Interviewer: The target is antibiotic biosynthesis monooxygenase, with this sequence: MYSLQIEHQVRDFSMWRQAFDSDPLDRAGSGVRSFRIYRPVGDDYVMIELDFETQEAAVMFLARLEEEVWSSGGAAAPALVGTPETRIVEIVENTTVAW

The starting nanobody, numbered sequentially, is: QVQLVESGGGLVQAGGSLRLSCAASGYSGRIILMGWFRQAPGKEREGVAAMTGRLGSLLYADSVKGRFTISRDKGKNTVYLQMDSLKPEDTATYYCAAVVRDSGGELTFQWGQGTQVTVSS

In silico complex, binder last:
């Protein structure tokens, strides 16, 4: 399993969330298996993790985000501020600890 | 149909350098990402570096950050991988890869034939 990690500033989290929830690239059909959304407490910044079975699927999804969403001049990413930082990592372990 | 042609592989001593190149031709669509994957014997193919065509966003595997640099020619569909401070662990077949939007709007992942990089200790 691999995760595409994305982080960037946003103008407004609710605006960003609406765009994310619209699912313009069909996350399930694009191979996203799970995702997590984080924000620093009290900050208009988002950190997202999108999980894929293969690195190729993660790279393909990033390419689509850049081409179809982030490069649209704000039409499809109205909340985006600046250039997103991205990274692809291997998920070595993903475990829920019983309590 | 996209043709991806790699060059620049070879045998090099640990600590040495190589520069790989990949030229794309024979396509009727738009290339929206080019990059490099590698596969060592007995291992899964792994991503090494990639660059998007429009914004030029960069991806690097953590194992190569600071040692490898991906770059491209202005206005050409050619990418380069400068590999410095090579280690025996970098020994692999290196594949050029591209994400192409065809004339029908479909995205496909395209692969080169691969070039061998061997780093001796």
């Amino acid at each position: 399993m691999y995760s595409l990690q994305i982080e960037h500033q946003v103008r407004d989290f609710s605006m960003w969330r609406q765009a994310f929830d619209s699912d313009p690239l069909d996350r399930a059909g694009s191979g996203v298996r799970s995702f997590r959304i984080y924000r620093p407490v009290g900050d208009d910044y988002v950190m997202i993790e999108l999980d894929f079975e293969t690195q190729e699927a993660a790279v393909m999804f990033l390419a689509r985000l850049e081409e179809e969403v982030w490069s649209s001049g704000g039409a499809a990413a109205p909340a985006l501020v600046g250039t997103p930082e991205t990274r692809i990592v291997e998920i070595v372990e993903n475990t829920t600890v019983a309590w | 149909q996209v043709q991806l042609v790699e060059s620049g592989g070879g045998l090099v001593q640990a600590g040495g350098s190589l520069r790989l190149s990949c030229a794309a031709s024979g396509y009727s669509g738009r290339i929206i990402l080019m990059g490099w994957f590698r596969q060592a014997p007995g291992k899964e193919r792994e991503g090494v570096a990639a660059m998007t065509g429009r914004l030029g966003s960069l991806l690097y595997a953590d194992s190569v950050k600071g040692r490898f640099t991906i770059s491209r020619d202005k206005g050409k569909n050619t990418v380069y991988l400068q590999m410095d401070s090579l280690k025996p662990e970098d020994t692999a077949t290196y594949y050029c890869a591209a994400v192409v939007r065809d004339s029908g709007g479909e995205l496909t992942f395209q692969w080169g034939q691969g070039t061998q990089v061997t780093v001796s200790s």

Designer: All structures and binding outcomes here are predictions from modeled complexes, not measurements.

Interviewer: The first trial changes the binder's threonine 52 to asparagine in CDR2 and valine 99 to alanine in CDR3. What happens?

Designer: Predicted binding is about the same, so the starting design remains the reference. Neither version docks convincingly, leaving no contacts to compare.

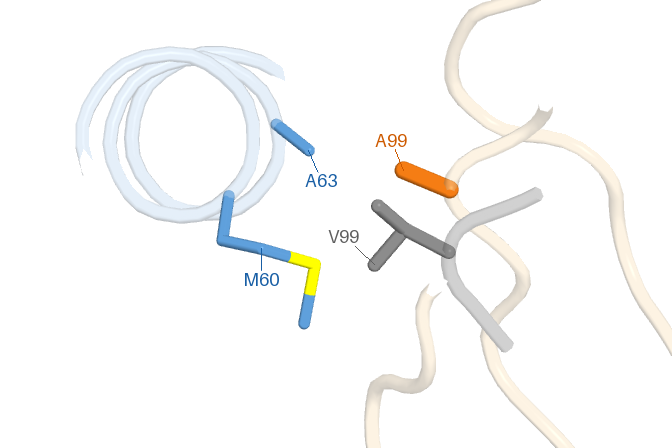
Valine 99 to alanine near target Met60 and Ala63, with the old side chain gray, the new one orange and target residues blue. The close-ups each come from a single predicted structure, whose polar contacts are dashed; the description keeps to bonds found in a majority of the models.

Interviewer: What about isoleucine 32 to glutamine in CDR1, with phenylalanine 109 to tyrosine in CDR3?

Designer: That pair comes out behind in the prediction and is dropped. Both mutations add polarity, but without a reliable pose, contacts cannot explain the result.

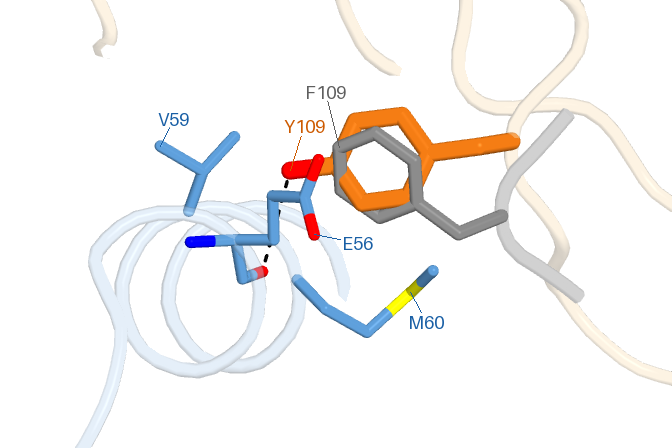
Phenylalanine 109 to tyrosine near target Glu56, Val59 and Met60.

Interviewer: And leucine 55 to valine, in CDR2?

Designer: It is predicted to be tolerated, without gain, so the reference stays. The binder's placement remains uncertain with the shorter side chain.

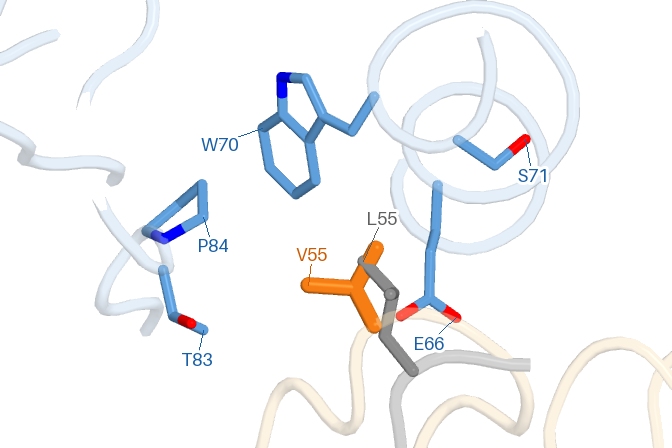
Leucine 55 to valine near target Glu66, Trp70 and Thr83.

Interviewer: Next come glycine 53 to serine and arginine 54 to alanine, also in CDR2.

Designer: These are predicted to improve binding, and this becomes the reference. A credible pose emerges: binder Ala54 rests against the target's helical Glu66 and makes a backbone hydrogen bond to it, while Ser53 grazes it. Shedding a long side chain or stiffening the loop may help CDR2 settle.

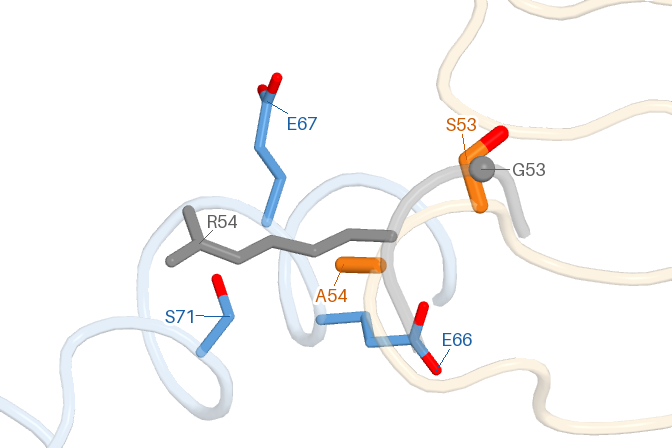
Arginine 54 to alanine and glycine 53 to serine near target Glu66, Glu67 and Ser71.

Interviewer: How do isoleucine 32 to leucine and phenylalanine 109 to tryptophan fare?

Designer: They give a better predicted binder, our new reference. Leu32 keeps isoleucine's contacts with target Ala63 and Glu67. Trp109 covers target Glu56, Val59 and Met60 as phenylalanine does, and adds a hydrogen bond to the Glu56 backbone, something its ring NH makes possible. That may contribute, but contacts also shift elsewhere, including the loss of binder Ala54's hydrogen bond.

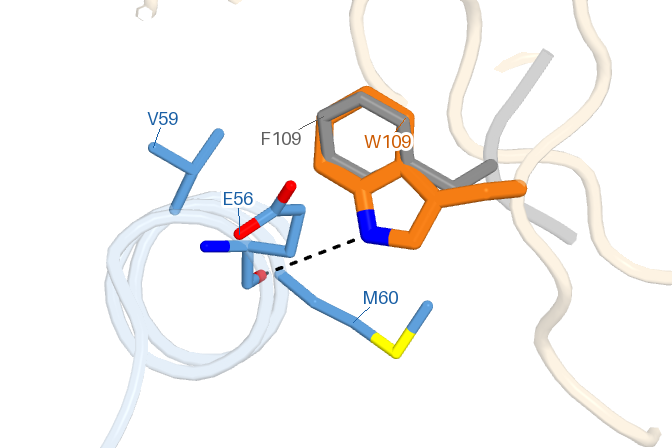
Phenylalanine 109 to tryptophan near target Glu56, Val59 and Met60.

Interviewer: What of leucine 59 to tyrosine in CDR2, with arginine 101 to glutamate in CDR3?

Designer: The variant underperforms in silico and is set aside. Binder Leu59 nestles against target Val59, Leu62 and Ile88, whereas tyrosine keeps only Ile88. Reversing the charge at 101 also removes a salt bridge to target Glu68. Either loss could matter.

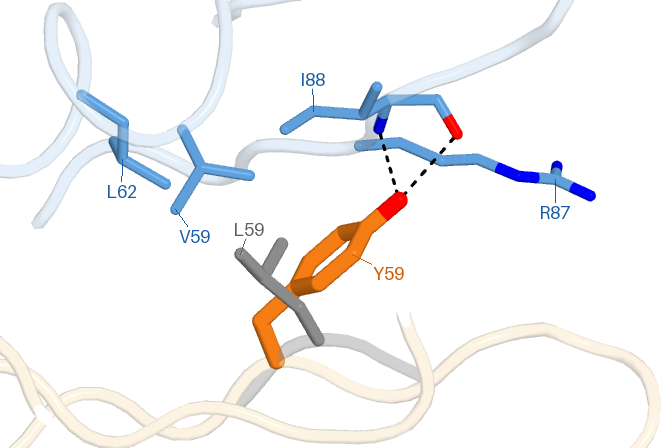
Leucine 59 to tyrosine near target Val59, Leu62 and Ile88.

Interviewer: And leucine 107 to serine alone, in CDR3?

Designer: It is predicted to be advantageous and is carried forward. Serine still touches target Met60 and Arg64, while binder Leu32 gains contact with Arg64 and Arg101 forms a salt bridge to target Glu67. The smaller residue perhaps lets these loops sit closer to the helix.

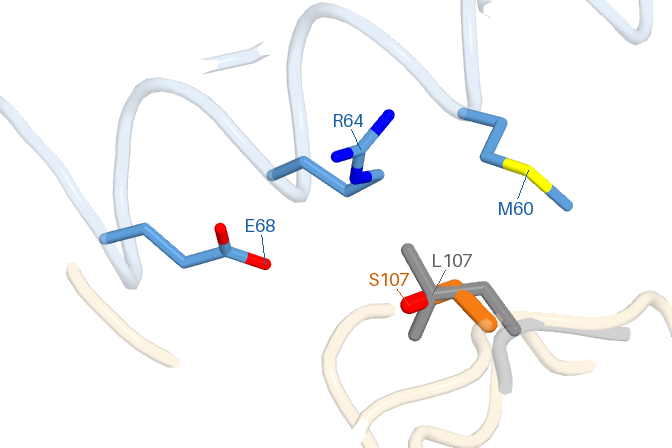
Leucine 107 to serine near target Met60, Arg64 and Glu68.

Interviewer: Suppose we change threonine 52 to asparagine and threonine 108 to asparagine.

Designer: That is predicted to impair binding, so both threonines stay. Asn52 preserves the packing and hydrogen bond with target Glu66, and CDR3 position 108 only skims target Met60 either way. Binder Leu59 loses target Ile88, but the mutated residues' own contacts don't explain the decline.

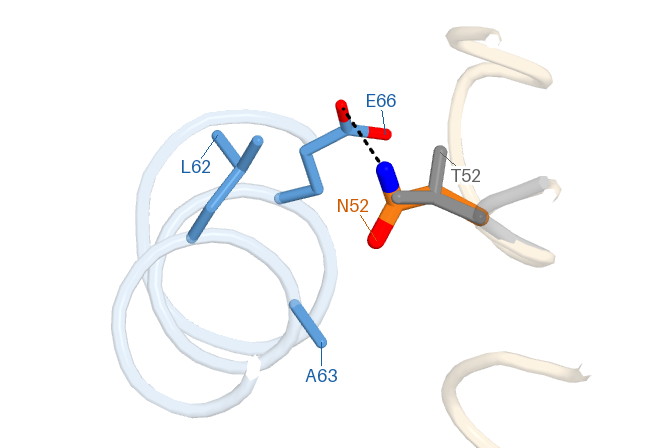
Threonine 52 to asparagine near target Leu62, Ala63 and Glu66.

Interviewer: What about arginine 30 to serine in CDR1, with leucine 59 to phenylalanine?

Designer: This is a poorer predicted binder, and the reference holds. Serine gives up arginine's salt bridge and packing with target Glu67. Phenylalanine makes no lasting contact with the patch of target Val59, Leu62 and Ile88, suggesting that hydrophobicity is not enough without the right shape.

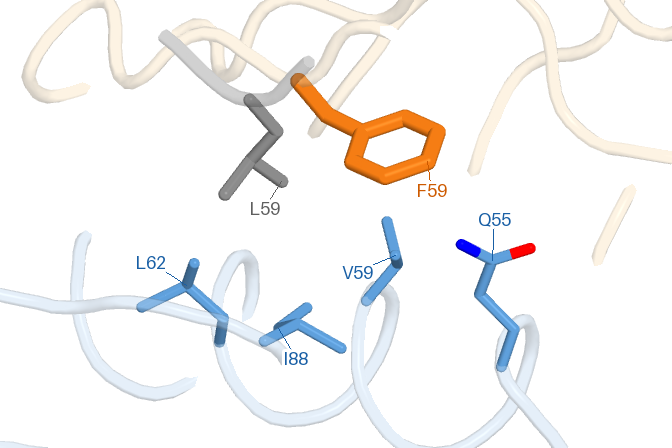
Leucine 59 to phenylalanine near target Val59, Leu62 and Ile88.

Interviewer: Then glycine 56 to proline in CDR2, with valine 99 to threonine?

Designer: They are predicted to be severely damaging and are discarded. In the reference, Gly56 brushes target Glu66 and binder Val99 leans on target Met60; the variant has no dependable pose. Proline may distort the loop, or threonine's hydroxyl may suit the methionine poorly.

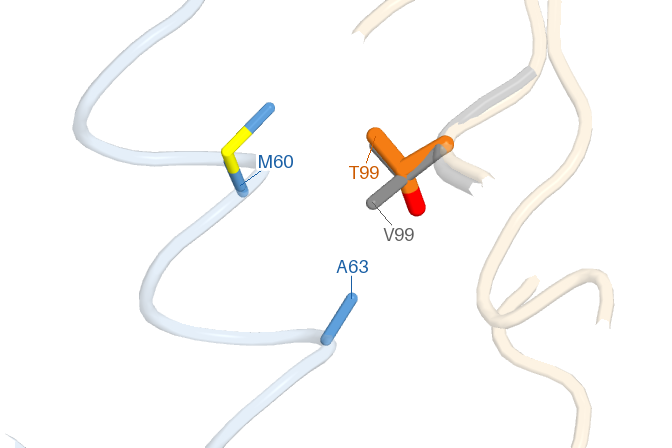
Valine 99 to threonine near target Met60 and Ala63.

Interviewer: Within CDR1, how about leucine 32 to isoleucine and leucine 33 to tyrosine?

Designer: The prediction puts them behind, so neither is kept. Ile32 retains target Ala63, Arg64 and Glu67, but Tyr33 holds only target Val59, losing Ala63. Binder Leu59 loses packing and Arg101 its bridge to Glu67, so the bulky ring may be displacing neighbors.

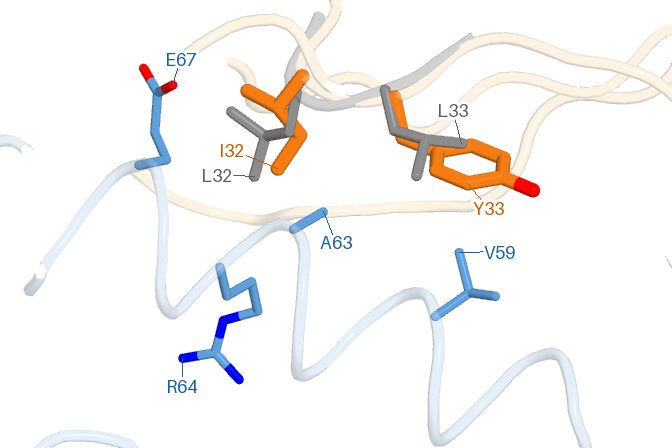
Leucine 32 to isoleucine and leucine 33 to tyrosine near target Val59, Ala63, Arg64 and Glu67.

Interviewer: And leucine 32 to glutamate by itself?

Designer: It underperforms the reference in silico, and leucine stays. Glutamate loses contact with target Ala63 and Arg64 and brings negative charge beside target Glu67 and Glu68. Binder Arg101's bridge to Glu67 also disappears. Repulsion and lost packing are the likely causes.

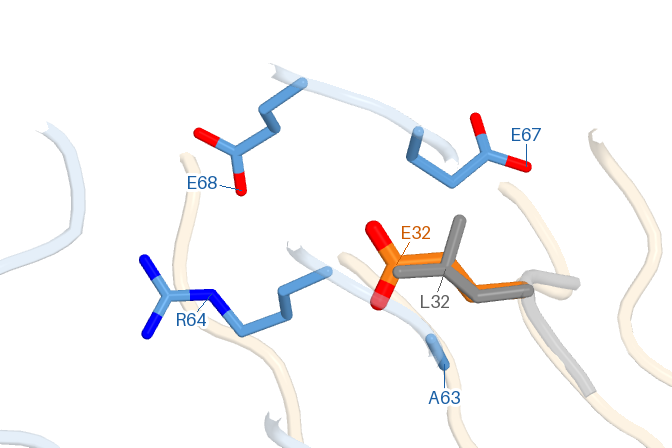
Leucine 32 to glutamate near target Ala63, Arg64, Glu67 and Glu68.

Interviewer: The next trial combines leucine 33 to alanine, leucine 55 to phenylalanine and serine 57 to threonine.

Designer: It comes out ahead in the prediction and becomes the reference. Phe55 keeps leucine's backbone hydrogen bond to target Glu66 and its packing on Glu66 and Trp70, and also reaches Thr83 in a target loop. Thr57 preserves serine's hydrogen bond to Glu66. Ala33 largely withdraws from target Val59 and Ala63, perhaps making room for binder Thr52, which now meets target Leu62 and Ala63. The credit belongs to the set.

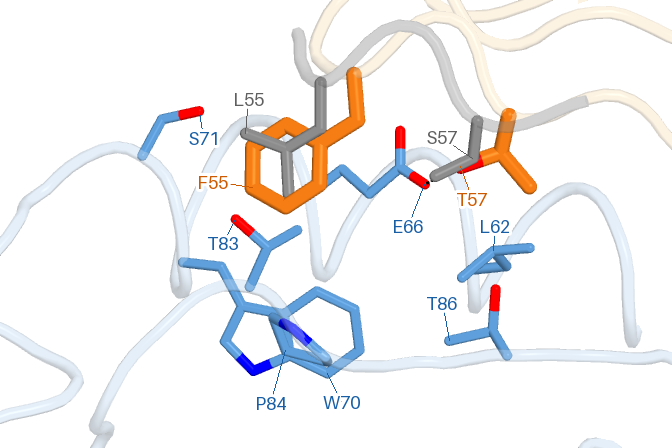
Leucine 55 to phenylalanine and serine 57 to threonine near target Glu66, Trp70 and Thr83.

Interviewer: What do phenylalanine 55 to glutamate and leucine 59 to tryptophan do?

Designer: They are predicted to impair binding sharply and are not kept. Glu55 retains the backbone bond to target Glu66 but abandons Trp70 and Thr83. Trp59 trades target Val59 and Leu62 for Gln55 and a hydrogen bond to the Ile88 backbone. Those gains apparently cannot offset the lost hydrophobic packing.

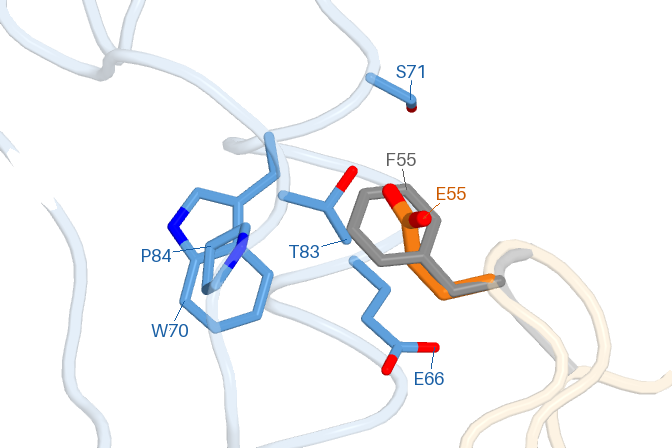
Phenylalanine 55 to glutamate near target Glu66, Trp70 and Thr83.

Interviewer: And alanine 33 to leucine with threonine 57 to glutamate?

Designer: That is a much poorer predicted binder, so the reference stands. Glu57 hydrogen-bonds to target Thr86, but replaces the bond to Glu66 with a like charge beside it, probably at a cost. Leu33 regains target Val59 and Ala63 while binder Thr52 loses Leu62 and Ala63, consistent with the two competing for space.

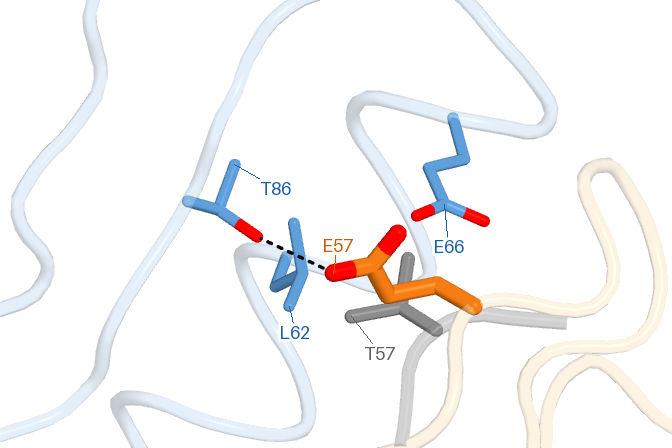
Threonine 57 to glutamate near target Leu62, Glu66 and Thr86.

Interviewer: How about threonine 52 to arginine, phenylalanine 55 to proline and glycine 56 to phenylalanine?

Designer: The trio falls far behind in the prediction and is dropped. No trustworthy pose remains. All three original residues touch target Glu66, and proline lacks a backbone NH to donate to it. The two larger residues may also crowd the loop.

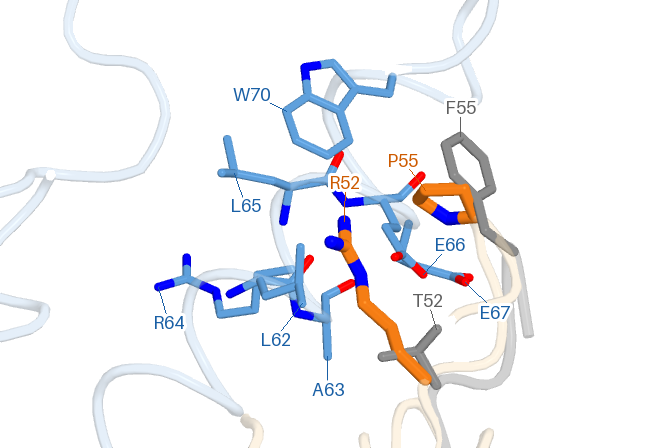
Threonine 52 to arginine and phenylalanine 55 to proline, laid onto the earlier design's pose near target Leu62, Glu66 and Trp70.

Interviewer: What about leucine 59 to tyrosine with serine 107 to glycine?

Designer: Predicted binding suffers, and the reference is unchanged. Tyrosine hydrogen-bonds to target Gln55 and keeps Ile88, but again misses Val59 and Leu62. Glycine has only a faint contact with target Met60, where serine sits snugly.

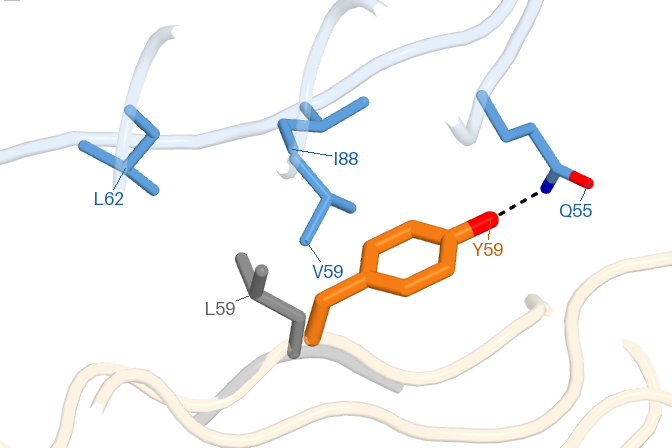
Leucine 59 to tyrosine near target Gln55, Val59, Leu62 and Ile88.

Interviewer: And threonine 52 to leucine, phenylalanine 55 to tryptophan and glycine 56 to tyrosine?

Designer: These underperform in silico and are not adopted. Trp55 adds target Pro84 and a hydrogen bond to Ser71, but the bonds from positions 52 and 55 to target Glu66 both vanish, and Tyr56 finds no stable partner. Anchoring on Glu66 seems to matter more than extra surface.

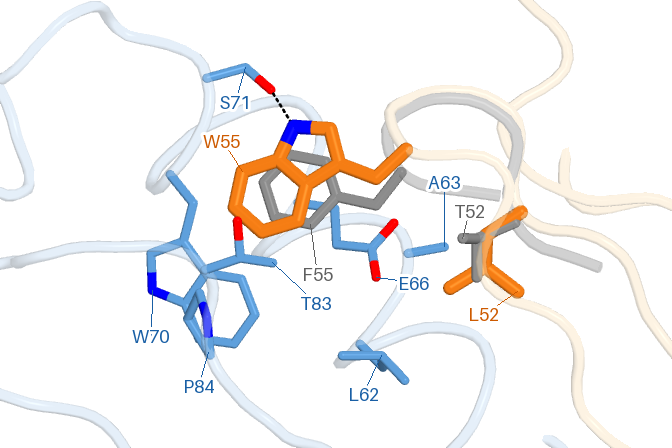
Phenylalanine 55 to tryptophan and threonine 52 to leucine near target Glu66, Trp70, Ser71 and Pro84.

Interviewer: Which design is best overall?

Designer: The reference carrying Leu32, Ala33, Ser53, Ala54, Phe55, Thr57, Ser107 and Trp109. It is a far better predicted binder than the start, though its modeled interface is only moderately certain.

Its sequence is: QVQLVESGGGLVQAGGSLRLSCAASGYSGRILAMGWFRQAPGKEREGVAAMTSAFGTLLYADSVKGRFTISRDKGKNTVYLQMDSLKPEDTATYYCAAVVRDSGGESTWQWGQGTQVTVSS

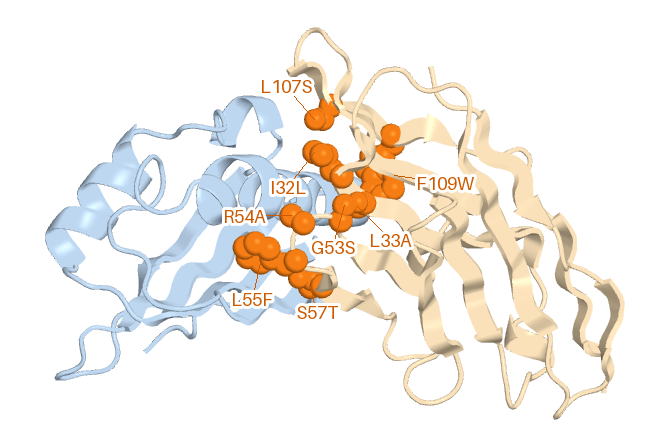
The final complex, with the target pale blue, the binder pale orange and side chains that differ from the start as orange spheres.

Interviewer: What does this target want from a binder?

Designer: The predictions favor a grip along its acidic helix. Target Glu66 takes hydrogen bonds from the binder's small Thr52 and Thr57 and the backbone of Phe55, whose ring covers target Trp70. Binder Arg30 and Arg101 pair with target Glu67, Arg101 also with Glu68, and framework Arg45 with Glu56.

For packing, they favor binder Leu32 against target Arg64 and Glu67, Leu59 against target Val59, Leu62 and Ile88, and Trp109 and Val99 around target Met60, with small residues at binder positions 33 and 107.

They disfavor glutamate at binder positions 32, 55, 57 and 101, aromatic rings at 59, and replacing Gly56 with proline or bulky residues. Apart from position 32, those warnings rest on combined mutations, so individual blame is uncertain.